User: The target is General stress protein 26 from Salegentibacter, possibly a single domain of it.

Target sequence: MTNLVESIKTGMLITCLSDRPLNVVPMTTKKIDGEGNIWFLSRLDSSQNCNIAQEPEIQLLYSAPNNKEFISIYGMASISLNPEKLKELYHTSDDAWFTGLDDPNLTAIKVIPKQSYYWDEKRNNYADPFASDRIPEKDKIRTGEKGKLQL

Starting binder: SRKKIMKVLKFLVKLLEKAKGTKNYKRAQKFVEDTLDELQKLNKETIDYVLDNQDEILKKFGLPPQ

Modelled complex:
Amino acid sequence: MTNLVESIKTGMLITCLSDRPLNVVPMTTKKIDGEGNIWFLSRLDSSQNCNIAQEPEIQLLYSAPNNKEFISIYGMASISLNPEKLKELYHTSDDAWFTGLDDPNLTAIKVIPKQSYYWDEKRNNYADPFASDRIPEKDKIRTGEKGKLQL
Amino acid sequence: SRKKIMKVLKFLVKLLEKAKGTKNYKRAQKFVEDTLDELQKLNKETIDYVLDNQDEILKKFGLPPQ
Repeated sequence: MTNLVESIKTGMLITCLSDRPLNVVPMTTKKIDGEGNIWFLSRLDSSQNCNIAQEPEIQLLYSAPNNKEFISIYGMASISLNPEKLKELYHTSDDAWFTGLDDPNLTAIKVIPKQSYYWDEKRNNYADPFASDRIPEKDKIRTGEKGKLQL
Repeated sequence: SRKKIMKVLKFLVKLLEKAKGTKNYKRAQKFVEDTLDELQKLNKETIDYVLDNQDEILKKFGLPPQ
């Protein structure tokens, strides 16, 4: 999972999960730390930060269709202004969105994964990449979508 | 409401912009983090307090009113 998420880079972040239509934004994965938490940079007054400030539950989707690898991650998000973490995450490519490391609008989003679903055609598709053991096949369908009709 | 939360976030940006370069900047950053934590608890009192007391909050950090 860590290598898959890092190699894909862009995750689709879904916030305020009860809204219709869903609130989805692409987010560049900056780091996965030693505890398995996933980090992004975000503007303090962005819509995704507003949604996270309202409720912490989020869903992240990563897709590498060329390798037929997909991951869906349910987790809890929080907003951090920790200067050491921001310095660690910030790269010059982020100058497109911020005026620099000292930008008052610069924040980090920390996602603590709680539950995940992993699809990999090469590896039988049903493992939790955040666990030392694979998730049983029945458990990787976390939303209860089995046999659900369309629409 | 999300509109009120966005107003809070825009005020927090303004607070940090005004506090940048002053001796109170770290305290302002801590206030912003604490406010974000309180918002996630769905605390309507925190939203209303920040919106109704913007000038008083600025004063606490040695800043002029809006």

All structures and binding effects discussed here are computed, not measured. What happens if the binder takes K10Q, V13P and E33D?

Advisor: Predicted binding is greatly reduced, and no reliable pose emerges. In the starting binder, K10 forms a salt bridge with target D45, V13 rests against target L44, D45 and N105, and E33 hydrogen-bonds to the target backbone at L81 and N82. Glutamine lacks the bridge's charge and proline may disrupt the first helix, but these effects cannot be separated.

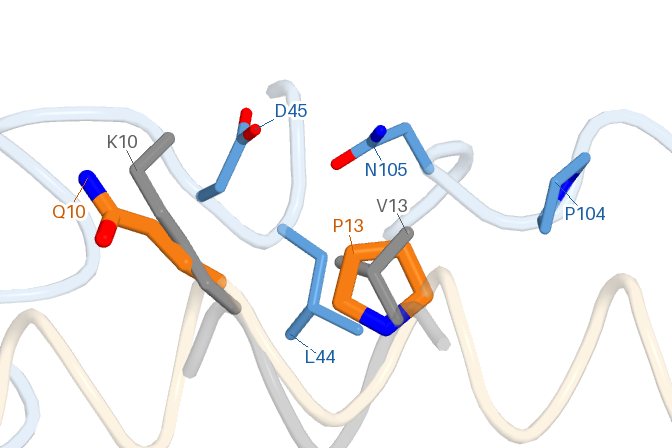
Binder changes V13P and K10Q near target L44, D45, P104 and N105, with old side chains gray, new ones orange and target residues blue. Here and below, any dashes link polar atoms that lie close in one sampled model; only those that persist from model to model count as bonds in the text.

User: What about R2T, V13L and Q40R?

Advisor: The predicted effect is strongly negative. The binder shifts to another pose, where none of these positions keeps a stable contact. Originally, R2 pairs with target D19 and hydrogen-bonds to N51 and Q54, while Q40 bonds to the target backbone at I52 and A77. Losing both polar anchors may explain the shift.

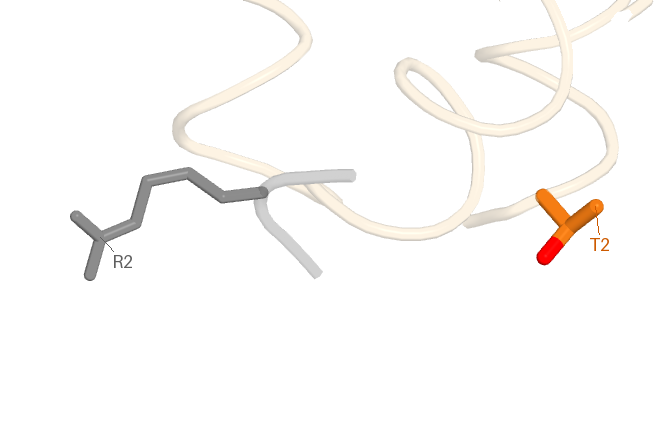
Binder change R2T, with the old binder superimposed on the new pose and no target residue near enough to draw.

User: How does a mutant with V13Y, L36M and Q40W fare?

Advisor: It is predicted to weaken binding sharply. Y13 touches target P104 and N105 but gives up L44 and D45. M36 keeps leucine's partners, target L44 and I79, and adds L81. W40 trades glutamine's hydrogen bonds for one to the target backbone at I79. Binder E33 also loses target L81, suggesting that the bulkier residues unsettle the fit.

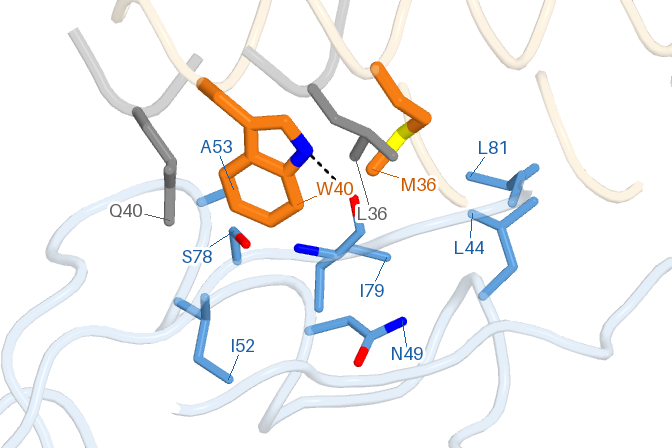
Binder changes Q40W and L36M among target L44, I52, A53, I79 and L81.

User: And R2Q, L12G and L36Y?

Advisor: Predicted binding falls steeply, with no dependable placement of the binder. Q2 cannot form arginine's salt bridge with target D19, and tyrosine may crowd the spot where L36 meets target L44 and I79. Binder L12 only grazes the target, but glycine there could destabilize the helix.

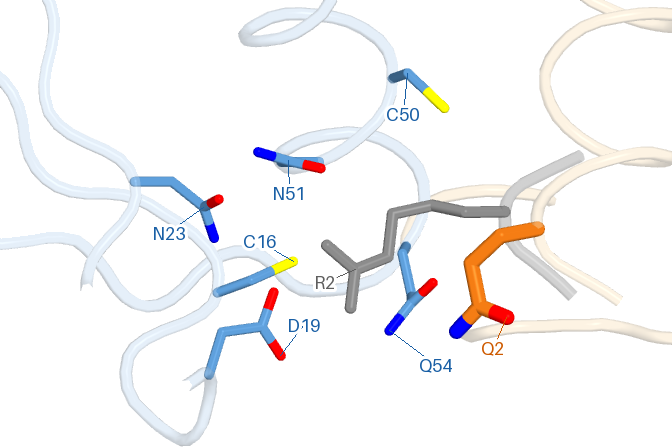
Binder change R2Q, overlaid on the earlier pose, near target C16, D19, C50, N51 and Q54.

User: What do M6I, Q40P and N53H do?

Advisor: They are predicted to weaken binding greatly, leaving the pose uncertain. Binder M6 normally lies against target D45 and C50, while binder N53 has no lasting contact. Proline removes the amide through which Q40 bonds to the target backbone and may distort the second helix, making it a plausible but unproven cause.

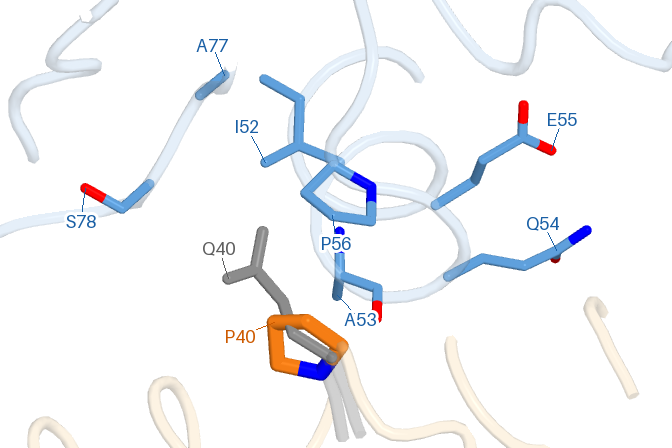
Binder change Q40P near target I52, A53, P56 and A77.

User: Suppose the binder has L12M, K20P and L42V.

Advisor: The predicted effect is heavily negative, and no trustworthy pose is found. From its loop, binder K20 ordinarily touches target D102 and P104 and hydrogen-bonds to the D102 backbone, which proline's side chain cannot do. The other changes affect binder L42, against target Q54, and the peripheral L12.

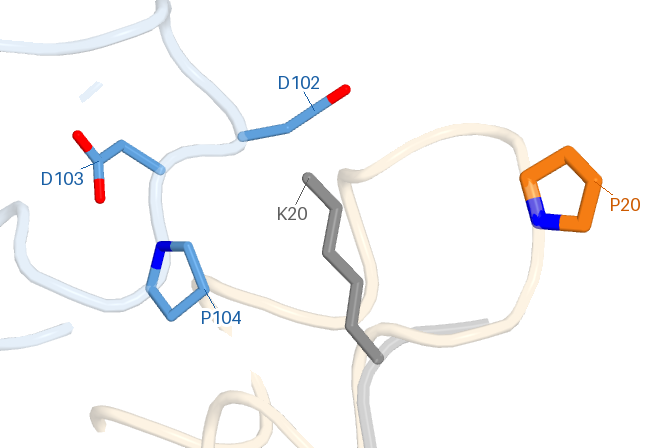
Binder change K20P, overlaid on the earlier pose, beside target D102, D103 and P104.

User: What about Q29K, E33Q and K41A?

Advisor: Predicted binding is improved, and this mutant becomes the working design. E33 bonds to the target backbone at L81 and N82, whereas Q33 bonds at I79 and L81. A neutral amide can both donate and accept hydrogen bonds, which may suit this exposed backbone, though the change is not tested alone. K29 now brushes target L81, and position 41 stays out of contact. Elsewhere, binder L9 gains target N49, while binder L42 loosens from target Q54.

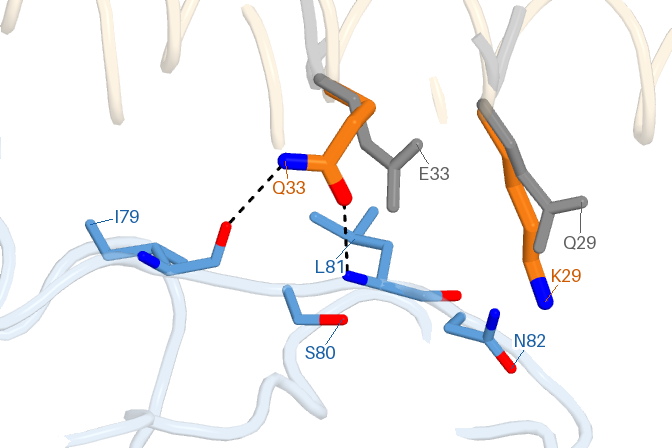
Binder changes E33Q and Q29K alongside target I79, S80, L81 and N82.

User: Starting from that design, what do L9R, L12W and Q33L do?

Advisor: Predicted binding is much reduced, with no credible pose. Binder L9 sits against target D45, N49 and C50, where arginine could bury a charge, and tryptophan adds bulk nearby. Leucine at 33 cannot make glutamine's hydrogen bonds. Any of these could contribute.

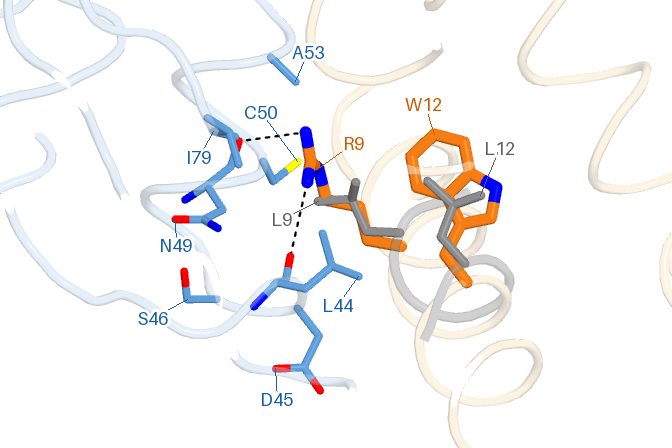
Binder changes L9R and L12W near target L44, D45, N49 and C50.

User: How about I5T, E17R and D34K?

Advisor: Predicted binding is essentially unchanged, so the working design stays. T5 touches target C50 and Q54 as isoleucine does, R17 keeps glutamate's contact with target P104, and position 34 remains clear of the target. Neither charge reversal creates a salt bridge, which may be why they matter little.

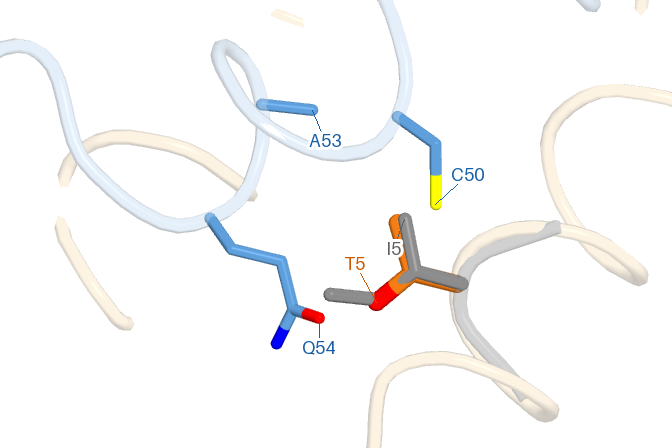
Binder change I5T beside target C50, A53 and Q54.

User: And M6F, E17P and L39V?

Advisor: The predicted effect is strongly negative. F6 keeps target C50 but loses D45, and the shorter V39 hardly reaches target A53. P17 still touches target P104 but may bend the helix. Despite some new contacts, binder L9 loses target D45 and binder K20 loses its bond to target D102, suggesting a poorer seat for the first helix.

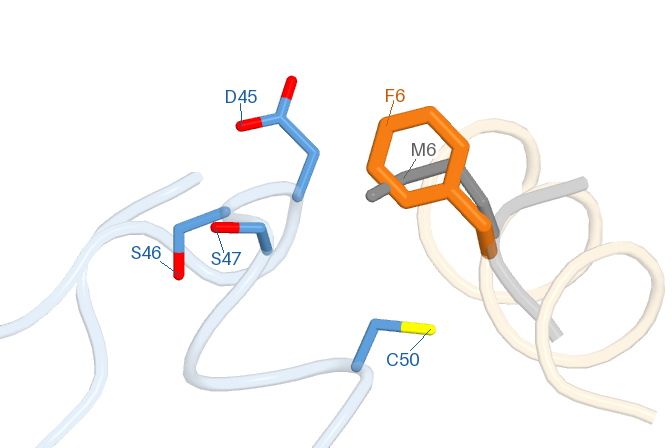
Binder change M6F near target D45, S46, S47 and C50.

User: What follows from R2A, V13P and Q40L?

Advisor: Predicted binding drops sharply, and the binder has no reliable placement. Alanine removes the salt bridge to target D19, leucine cannot bond to the target backbone at I52 and A77, and proline threatens the helix facing target L44 and D45. Several parts of the interface are probably compromised together.

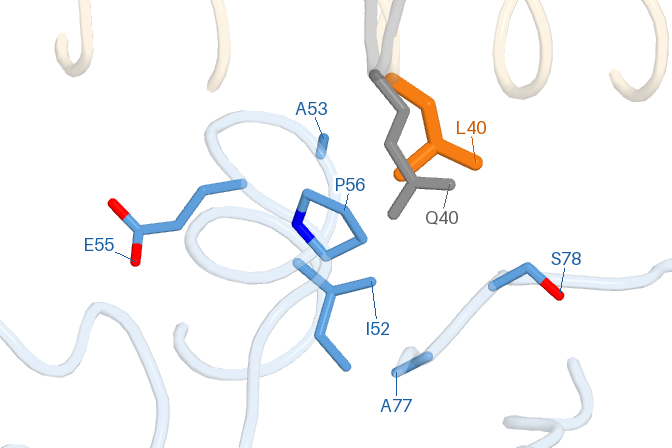
Binder change Q40L near target I52, A53, P56 and A77.

User: What about Y25H, V32S and Q40N?

Advisor: These are predicted to weaken binding greatly, with the pose unresolved. Asparagine keeps an amide but may be too short to reach Q40's partners. Serine removes V32's nonpolar contact with target L81, while binder Y25 only skims target D102 and P104 to begin with.

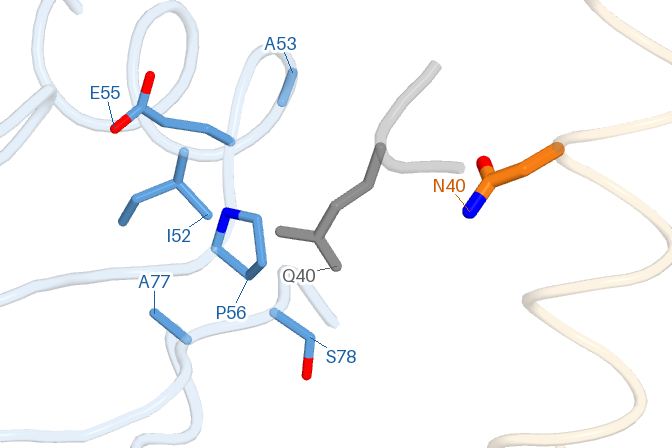
Binder change Q40N, overlaid on the earlier pose, near target I52, A53, P56 and A77.

User: How do R2A, V13L and L16N compare?

Advisor: Predicted binding is reduced. A2 loses arginine's salt bridge and hydrogen bonds, only grazing target C50 and Q54. L13 exchanges target L44 for P104, and binder L9 loses target D45. N16 keeps leucine's contact with target P104 and adds a hydrogen bond to its backbone, which apparently does not offset the losses.

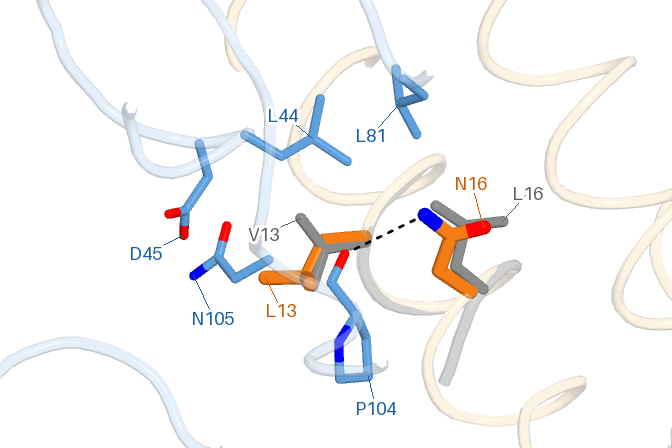
Binder changes V13L and L16N near target L44, D45, P104 and N105.

User: And K3R, I5T and E17K?

Advisor: The predicted effect is about neutral, and the working design is retained. T5 keeps target C50 and Q54, adding a hydrogen bond to the latter without evident benefit. K17 still touches target P104, and position 3 makes no stable contact. Binder positions 5 and 17 again appear tolerant.

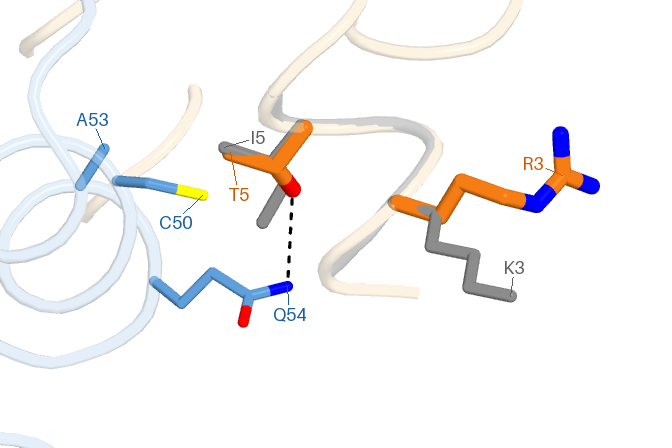
Binder changes I5T and K3R, with target C50, A53 and Q54.

User: What happens with K3R, K4R and L42G?

Advisor: They are predicted to strengthen binding greatly, and this mutant becomes the working design. The contacts do not explain it: positions 3 and 4 have no lasting target contact before or after, and G42 gives up leucine's faint touch on target Q54. Glycine might relax the loop after the second helix, but that is conjecture.

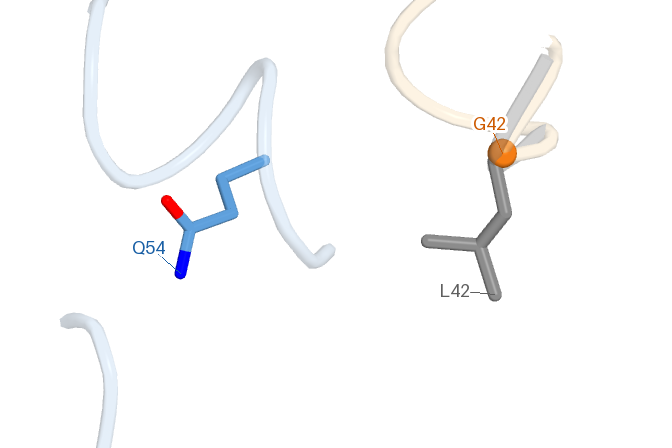
Binder change L42G near target Q54.

User: With those in place, what about M6S, L36Q and Q40L?

Advisor: The predicted effect is negative, so they are not kept. S6 loses target D45 and scarcely reaches C50. Q36 still meets target L44 and I79, but puts a polar group against nonpolar side chains. L40 touches target S78 and loses glutamine's hydrogen bonds. Poorer packing and lost bonds may both contribute.

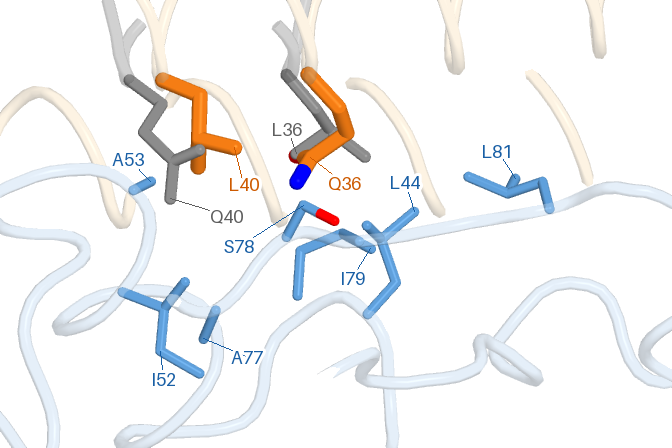
Binder changes Q40L and L36Q among target L44, I52, A77, S78 and I79.

User: Which design is best overall, and what does this target want?

Advisor: The best carries K3R, K4R, Q29K, E33Q, K41A and L42G. Its predicted binding is greatly improved over the start, and its interface is modelled with confidence.

Final binder: SRRRIMKVLKFLVKLLEKAKGTKNYKRAKKFVQDTLDELQAGNKETIDYVLDNQDEILKKFGLPPQ

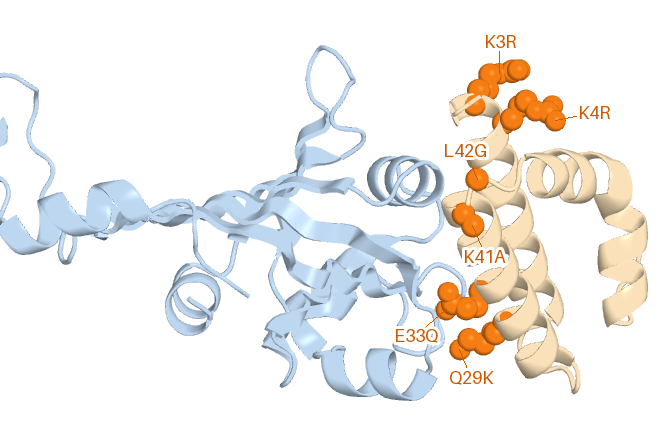
The whole final complex, with the target pale blue, the binder pale orange and side chains that differ from the start as orange spheres.

The predictions favor polar anchors around a closely fitted nonpolar center. Binder R2 and K10 supply positive charges for target D19 and D45. Binder K20 bonds to the target backbone at D102, Q33 at I79 and L81, and Q40 at I52 and A77, all using long polar side chains.

Between them, the predictions favor medium-sized nonpolar binder residues: M6 and L9 against target D45 and C50, V13 and L36 against L44, L16 against P104, V32 against L81, and L39 against A53. Binder position 5 accepts isoleucine or threonine, and 17 accepts either charge.

They disfavor replacing R2 or Q40, putting proline in the contacting helices or at 20, and introducing aromatic or polar residues into the nonpolar center. Because every mutant combines changes, these preferences are inferences about individual positions.